Biochemist: The target is a YEATS domain-containing protein from Bilateria, with this sequence: MTSPTKSIEVKLELGHRAVLRARPTAEGFTHDWTVFVRGPEGCNIQHFVDKVIFMLHESFPKPKRVLKEPPYQVSESGYAGFNMPVEVYFRTREDPKKVTFVYDLYLSVDGTPISNIRCEKLTFHNPPDDFCHKLLKAGGRSSARKSAKVAESGIGDVAATGSESCGDRTKGRQGSGDRAKGRQWKARKIDE

The starting minibinder is: QREEYIRILERMFRRTFPRPIYSVDFEEDGDYVIVYIYYDEDDYPYLRIPKELFRLLIERQRRQ

Backbone model:
């Protein structure tokens, strides 16, 4: 018989910085930006994160960027914003082995530097004991429910709470990423 | 001038996009231009370019 049902919560910060270049690059890129995944101050998420994959827009060479060690970040130059899937893989033997976020990487219209942080809370239900240790080591908080008459879910699960603005040096606009809304169009009107 | 802009964007992305593309389209949305690049049969992520930078991008591409 195991201990009472256990939930462990950890926090991730997804964010980016973007600045208008004084001069565009030779390729015409107007901005430099950095996108990142990190823990809150004082927390080391490497204890439970195996790797982070940033899926850049397909216009970038090698758009799948895999970071196996901190800092989990990508820096590039560009001229456009886009929605970026970001996959965070966990150091666990059991599912779920990852969580996916869609990060709104946006550039300013007026050249104001962007510094944006989106806070995500992950809740793991009944994680394996070795993974529980890793989560707690990363600053996770345990929430055992001793009074709840709840059937065990049985399977560790990850819930991401919606985006919240975390305090930052700059009050940036918080992007809210949806799936890409583009419609397929092929062979339009050229035949006419 | 919509068709001209589309041709310019298609030329640009055919040179720089890592895969062959079918077509490009765009639309204005507030202070941004949304650019769609079609290279497969499924839905695609779009680009958002500030309007002022879009105009400069088009101008630069015309001179190449």
């Amino acid at each position: 018989m195991t201990s009472p049902t256990k939930s462990i919560e950890v926090k991730l910060e997804l964010g980016h910085r973007a600045v208008l270049r004084a001069r565009p690059t030779a390729e015409g890129f107007t901005h430099d930006w950095t996108v990142f995944v990190r823990g809150p101050e004082g927390c080391n998420i490497q204890h439970f994160v195996d790797k982070v994959i940033f899926m850049l827009h397909e216009s970038f060479p090698k758009p799948k960027r895999v970071l196996k060690e901190p800092p989990y970040q990508v820096s590039e130059s560009g001229y456009a914003g886009f929605n970026m899937p970001v996959e965070v893989y966990f150091r666990t033997r059991e599912d779920p082995k990852k969580v996916t976020f869609v990060y709104d990487l946006y550039l300013s219209v007026d050249g104001t530097p962007i510094s944006n942080i989106r806070c995500e809370k992950l809740t793991f239900h009944n994680p394996p004991d070795d993974f529980c240790h890793k989560l707690l080591k990363a600053g996770g908080r345990s929430s055992a429910r001793k009074s709840a008459k709840v059937a065990e879910s049985g399977i560790g699960d990850v819930a991401a709470t919606g985006s919240e603005s975390c305090g930052d040096r700059t009050k940036g606009r918080q992007g809210s990423g949806d799936r890409a809304k583009g419609r397929q169009w092929k062979a339009r009107k050229i035949d006419e | 001038q919509r068709e001209e802009y589309i041709r310019i964007l298609e030329r640009m992305f055919r040179r720089t996009f890592p895969r062959p593309i079918y077509s490009v389209d765009f639309e204005e949305d507030g202070d941004y231009v949304i650019v769609y690049i079609y290279y497969d049969e499924d839905d695609y992520p779009y680009l958002r370019i500030p309007k002022e930078l879009f105009r400069l991008l088009i101008e630069r591409q015309r001179r190449q």

Structural biologist: All the structures and binding outcomes here are computed rather than measured.

Biochemist: Binder Leu47, in the third strand, rests against target His57, Ala80 and Phe82, and Leu57, in the second helix, against target Tyr79. Does Leu47Pro/Leu57Glu reduce affinity?

Structural biologist: Yes, it is predicted to, and no reliable binding pose emerges. Proline can disrupt a strand, and glutamate puts charge against an aromatic ring, so either could be responsible.

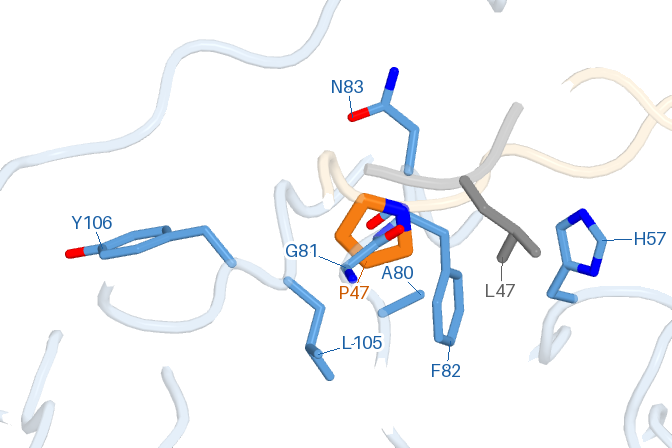
Leu47Pro on the starting pose near target His57, Ala80 and Phe82, with the old side chain gray, the new one orange and target residues blue. Throughout, dashed lines are the polar contacts of just the one model drawn; a bond that most other predictions lack is treated as absent in the text.

Biochemist: Binder Glu41, in a loop, has no lasting target contact, while Leu53, in the second helix, grazes target Thr30 and His31. What does Glu41Met/Leu53Glu do to affinity?

Structural biologist: It lowers predicted affinity, and the binder's placement becomes uncertain. I suspect a carboxylate is costly to bury at 53, but the mutations aren't separated.

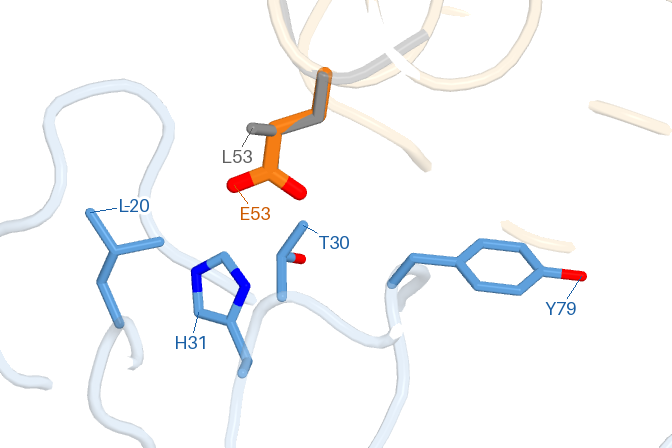
Leu53Glu on the starting pose, with target Leu20, Thr30, His31 and Tyr79.

Biochemist: Binder loop residue Phe17 lies against target Glu58 and Ser59, and Asp43 brushes target Arg183. Is Phe17Trp/Asp43Asn a gain or a loss?

Structural biologist: Seemingly a loss in predicted binding, again without a dependable pose. The larger ring may not fit, or the lost negative charge may matter.

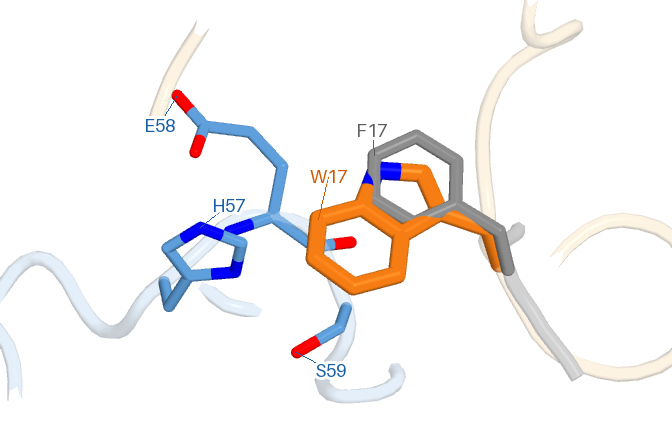
Phe17Trp on the starting pose, with target His57, Glu58 and Ser59.

Biochemist: Binder Tyr46, in the third strand, only skims target His57, Gly81, Phe82 and Asn83, and Glu52, in the second helix, has no steady partner. Tyr46Asp/Glu52Arg: good idea or bad?

Structural biologist: Good: predicted affinity rises sharply, and this becomes the reference. Both new residues touch only lightly, Arg52 at target Val109 and Asp110, but the binder shifts. Its Arg48 gains a hydrogen bond to the target's Phe82 backbone, and its Tyr44 and Pro50 meet target Glu58 and Leu107, while Phe17 leaves Glu58 and Leu47 leaves Phe82. The strand may sit better, though neither mutation can be credited alone.

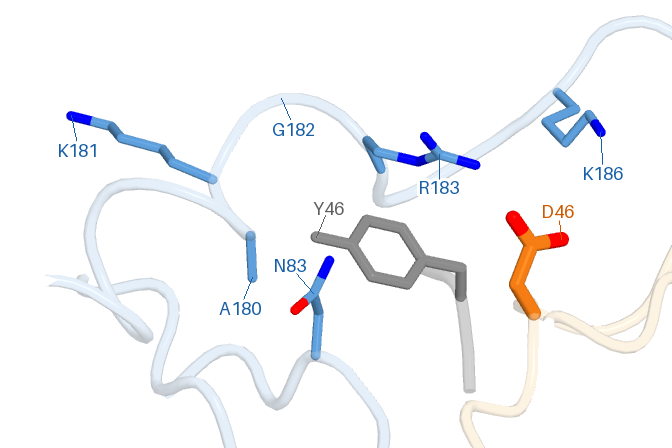
Tyr46Asp, with target Asn83, Lys181, Arg183 and Lys186.

Biochemist: Binder Arg48 pairs backbone to backbone with target Gly81, hydrogen-bonds to Phe82 and Asn83, and forms a salt bridge with Asp104. Its neighbour Ile49 sits against target Tyr79 and Ala80. Does Arg48Asn/Ile49Thr weaken binding?

Structural biologist: Yes, severely in the prediction, leaving no trustworthy pose. Asparagine lacks arginine's reach and charge, and threonine offers less hydrophobic surface, so both may undermine the strand's grip.

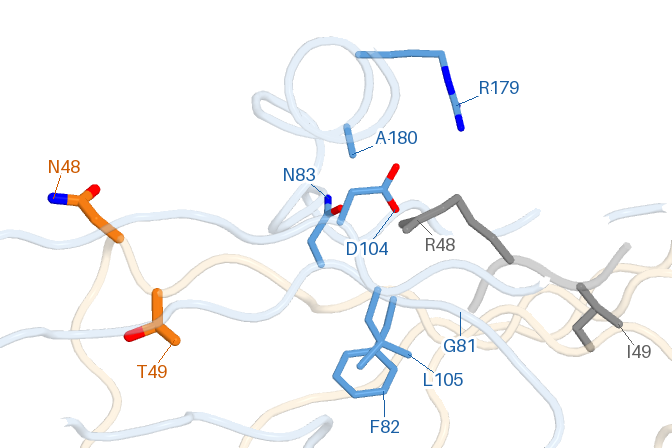
Arg48Asn/Ile49Thr on the reference pose, with target Gly81, Phe82, Asn83 and Asp104.

Biochemist: Binder Leu57 still rests on target Tyr79. What does Leu57Glu do by itself?

Structural biologist: It greatly reduces predicted affinity, and the binder finds no convincing position. This time the mutation is isolated, which suggests that Tyr79 needs a nonpolar partner here.

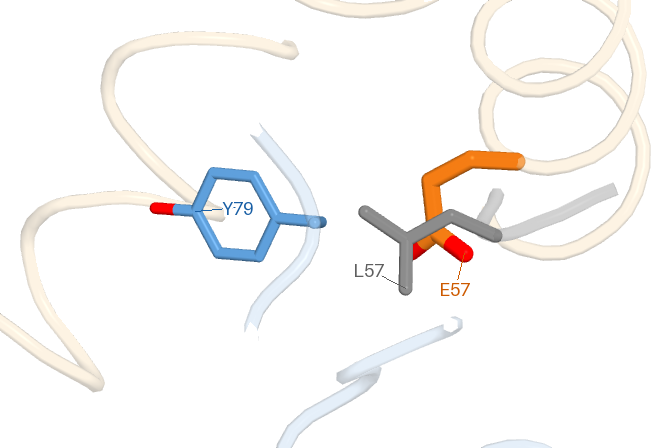
Leu57Glu, with target Tyr79.

Biochemist: Binder Tyr32, in the second strand, hydrogen-bonds to the backbone of target Leu107 and leans on Val109. Is Tyr32Phe/Leu57Ile, which also alters the Tyr79 contact, a gain or a loss?

Structural biologist: A predicted loss. Ile57 keeps that contact, but the pose moves: Phe32 meets target Arg173 instead of its old partners, and binder Arg48 loses its bond to Phe82. The missing tyrosine hydroxyl is a plausible cause, though not an isolated one.

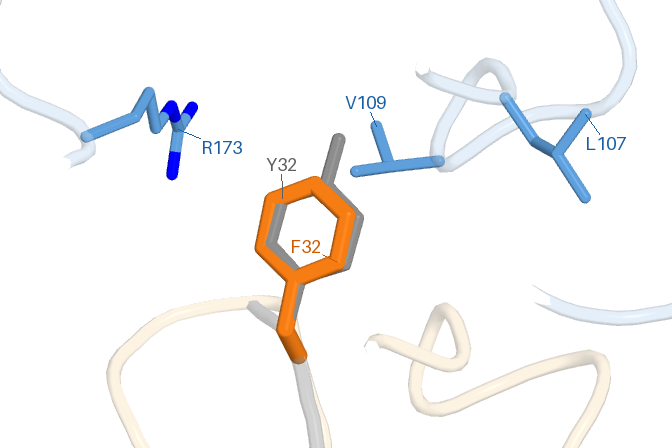
Tyr32Phe, with the reference binder laid onto the new pose, near target Leu107, Val109 and Arg173.

Biochemist: Binder Asp46 lightly touches target His57, Gly81 and Phe82. Is Asp46Trp good or bad for binding?

Structural biologist: Bad: computed binding drops steeply. Trp46 reaches target Asn83, but the binder shifts and its Arg48 lets go of both Phe82 and Asn83. Since the earlier tyrosine also belonged to a design predicted to be weaker, I infer that large rings here hinder the strand's seating.

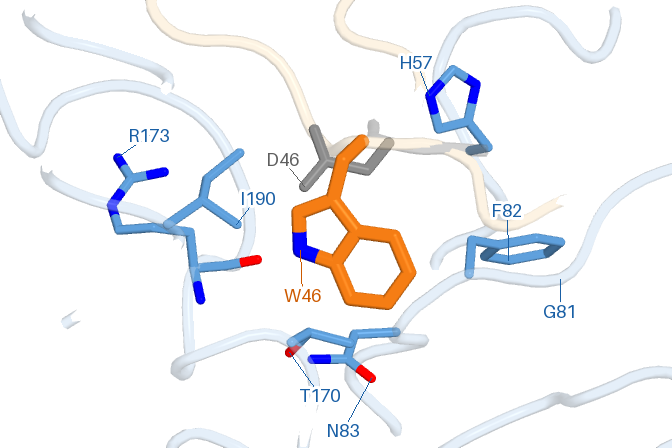
Asp46Trp, with the reference binder laid onto the new pose, near target His57, Gly81, Phe82 and Asn83.

Biochemist: Binder Pro45, in the third strand, nestles against target His57 and hydrogen-bonds to it through its backbone. Does Pro45Leu reduce affinity?

Structural biologist: Yes, according to the prediction. Leu45 touches target His57 and Glu58, but the hydrogen bond disappears. As the pose shifts, binder Tyr39 gains a bond to Glu58 and Arg48 loses one to Asn83. A larger, greasy side chain probably suits this polar spot poorly.

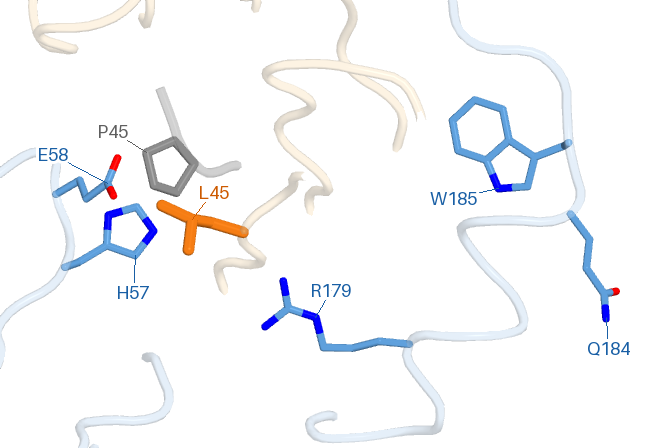
Pro45Leu, with target His57, Glu58, Gln184 and Trp185.

Biochemist: What about Glu41Phe/Leu57Ile, which changes the binder's free loop position and its contact with target Tyr79?

Structural biologist: Predicted affinity stays about the same, so the reference stands. Phe41 finds no steady partner, Ile57 stays on Tyr79, and binder Leu53 picks up target Thr30. Isoleucine seems acceptable at 57, which points toward Tyr32Phe as the culprit in the earlier pair.

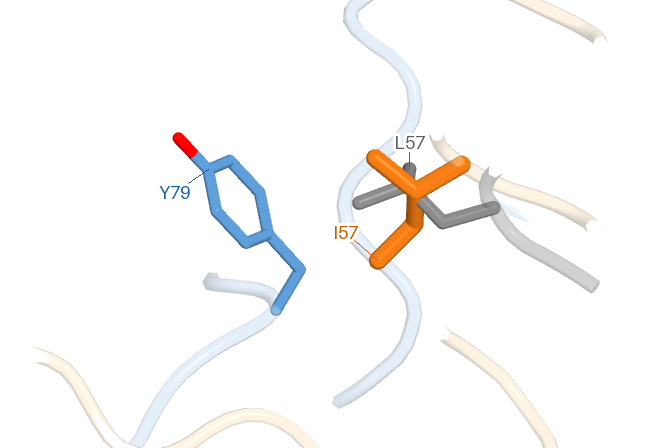
Leu57Ile, with target Tyr79.

Biochemist: Binder Asp40, in the second strand, makes no persistent target contact. Is Asp40Asn a gain or a loss?

Structural biologist: The prediction shows a loss. Asn40 makes no steady contact either, yet the binder moves, breaking its Pro45 bond to target His57 and trading Tyr44 for Tyr39 at target Glu58. The effect looks indirect, perhaps through charge or local shape.

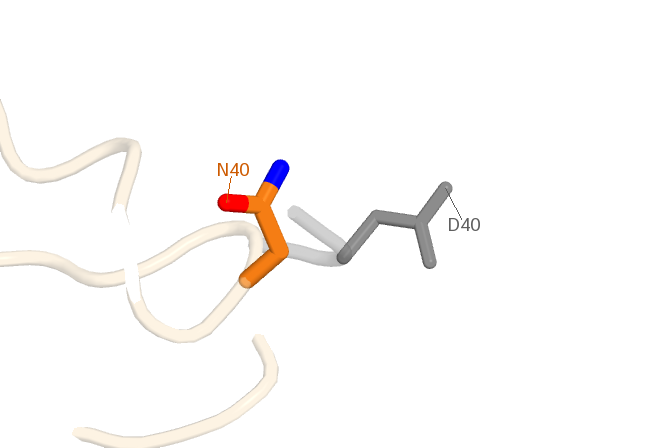
Asp40Asn, with the reference binder laid onto the new pose and no target residue close enough to draw.

Biochemist: Binder Tyr32 holds target Leu107 and Val109, while Glu41 holds nothing. Tyr32Arg/Glu41Asp: good idea or bad?

Structural biologist: Bad, as modelled binding falls. Arg32 keeps both the backbone hydrogen bond and the Val109 contact, and Asp41 stays free, so the contacts don't explain it.

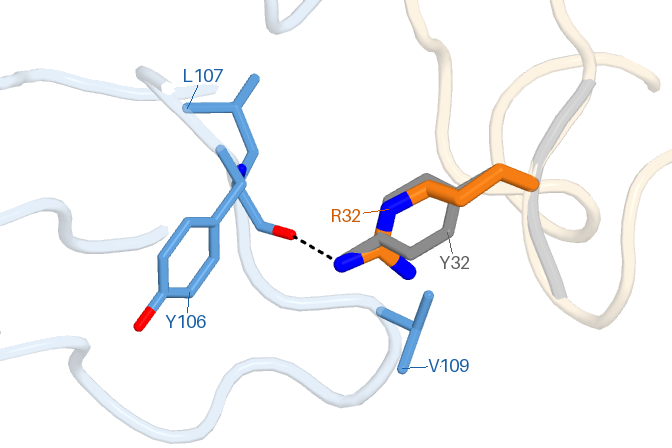
Tyr32Arg, with the reference binder laid onto the new pose, near target Tyr106, Leu107 and Val109.

Biochemist: In the reference, binder Leu53 just grazes target His31. Does Leu53Ile reduce affinity?

Structural biologist: No, it raises predicted affinity a great deal and becomes the reference. Ile53 settles against both target Thr30 and His31, although binder Pro50 loses target Val109. Isoleucine branches nearer the backbone, which probably fills this spot more snugly while staying nonpolar, unlike the earlier glutamate.

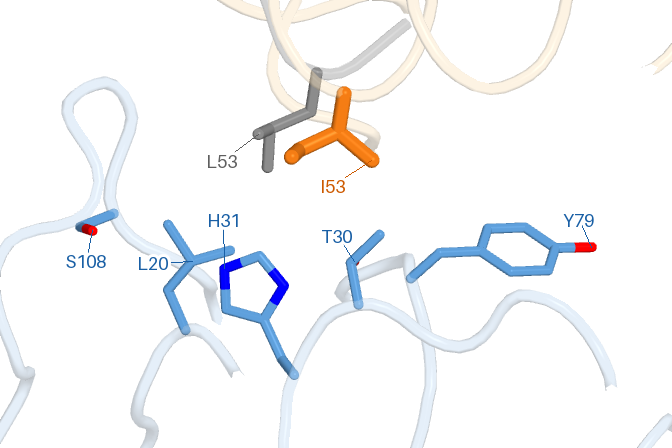
Leu53Ile, with target Leu20, Thr30, His31 and Tyr79.

Biochemist: Binder Pro45 contacts target His57, and Gln61, in the second helix, has no regular partner. What does Pro45Ser/Gln61Glu do to affinity?

Structural biologist: It raises it in the prediction, giving a new reference. Ser45 touches and hydrogen-bonds to His57, and binder Asp46 adds a backbone bond to the same residue. Binder Tyr39 replaces Tyr44 against target Glu58, and Pro18 meets target Ser59. A small polar residue may fit where leucine didn't, but Glu61 could contribute even without a steady contact.

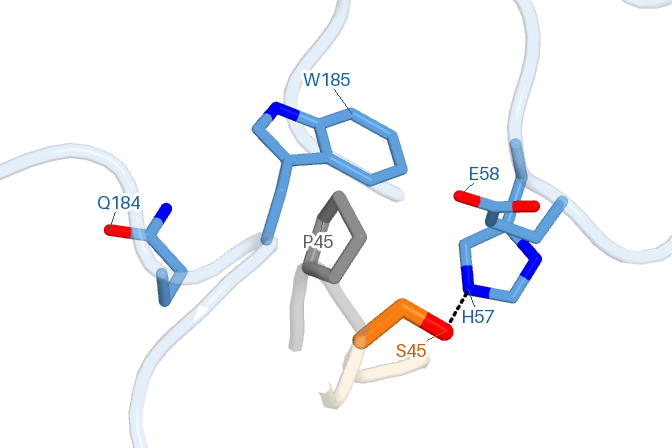
Pro45Ser, with target His57, Glu58, Gln184 and Trp185.

Biochemist: Neither Tyr38 nor Asp40, in the binder's second strand, now has a lasting target contact. Is Tyr38Phe/Asp40Glu a gain or a loss?

Structural biologist: Seemingly neither: predicted binding is about level, and the reference stays. The pose shifts, but neither new residue engages the target. Glutamate keeps the charge that asparagine removed at 40, which may explain the tolerance.

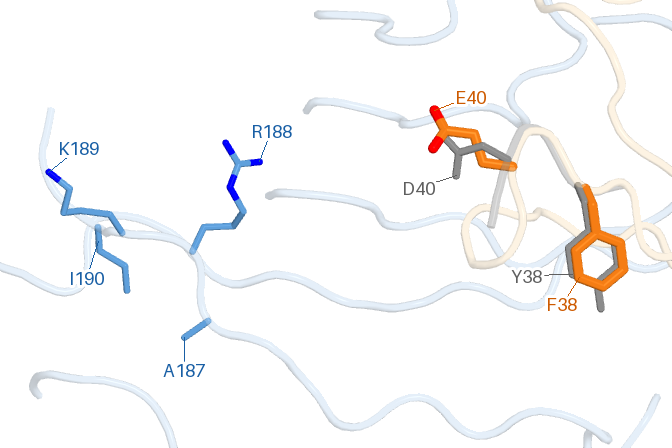
Tyr38Phe/Asp40Glu, with target Ala187, Arg188, Lys189 and Ile190.

Biochemist: Binder Arg48 now holds only its backbone pairing with target Gly81, and Leu57 remains on target Tyr79. Is Arg48Gln/Leu57Val good or bad?

Structural biologist: Bad; predicted binding drops. Yet Gln48 keeps the pairing and adds a bond to the target's Phe82 backbone, Val57 still touches Tyr79, and binder Ile53 reaches that ring too. The contacts don't account for the drop, which could reflect arginine's lost charge or valine's smaller size.

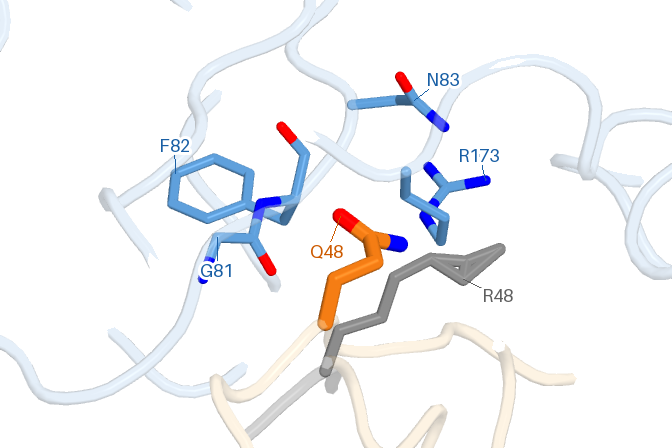
Arg48Gln, with target Gly81, Phe82, Asn83 and Arg173.

Biochemist: Binder Leu47 lies against target His57 and Ala80, and Glu41 is still unpartnered. Does Glu41His/Leu47Gln reduce affinity?

Structural biologist: Yes, the predicted drop is large. Gln47 keeps the same neighbours and His41 stays free, but the pose shifts and binder Pro50 loses target Leu107. Burying a polar amide in leucine's place is the likelier cause, though it isn't isolated.

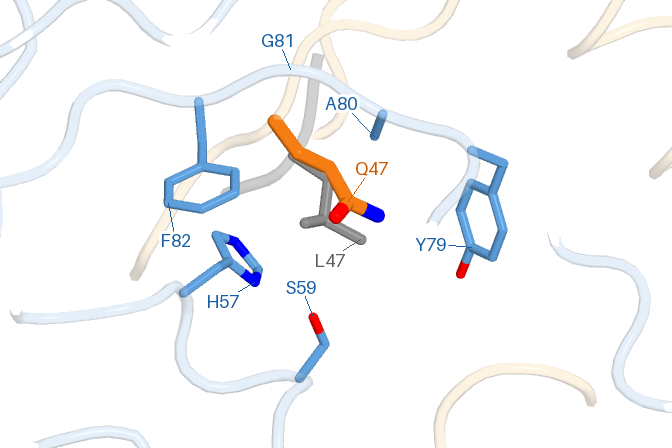
Leu47Gln, with target His57, Tyr79, Ala80 and Phe82.

Biochemist: Which design comes out best overall?

Structural biologist: The one carrying Pro45Ser/Tyr46Asp/Glu52Arg/Leu53Ile/Gln61Glu. It has a confidently modelled interface and is predicted to bind far better than the start. Its sequence is: QREEYIRILERMFRRTFPRPIYSVDFEEDGDYVIVYIYYDEDDYSDLRIPKRIFRLLIERERRQ

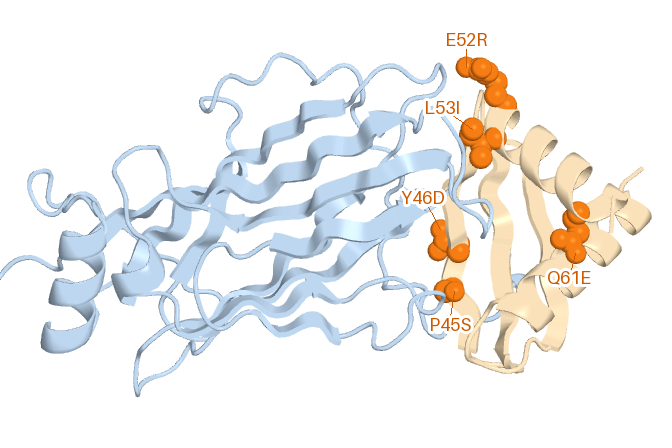
The whole final complex, with the target pale blue, the binder pale orange and the side chains that differ from the start as orange spheres.

Biochemist: So what does this target want from a binder?

Structural biologist: The predictions favor a strand that pairs with target Gly81 through binder position 48, preferably an arginine, flanked by hydrophobic Leu47 and Ile49 over target His57, Tyr79 and Ala80. Near His57 they favor small polar residues, Ser45 and Asp46, though each arrived with another mutation.

From the binder's second helix, they favor isoleucine at 53 against target Thr30 and His31, the clearest single gain, and leucine or isoleucine at 57 against target Tyr79. Tyrosine remains preferred at 32, bonding to the target's Leu107 backbone, as does an acidic residue at 40.

They argue against glutamate at 57, tryptophan at 46 and leucine at 45. Less certainly, because the evidence comes from paired mutations, they disfavor polar or charged residues at 47, 49 and 53, and proline at 47.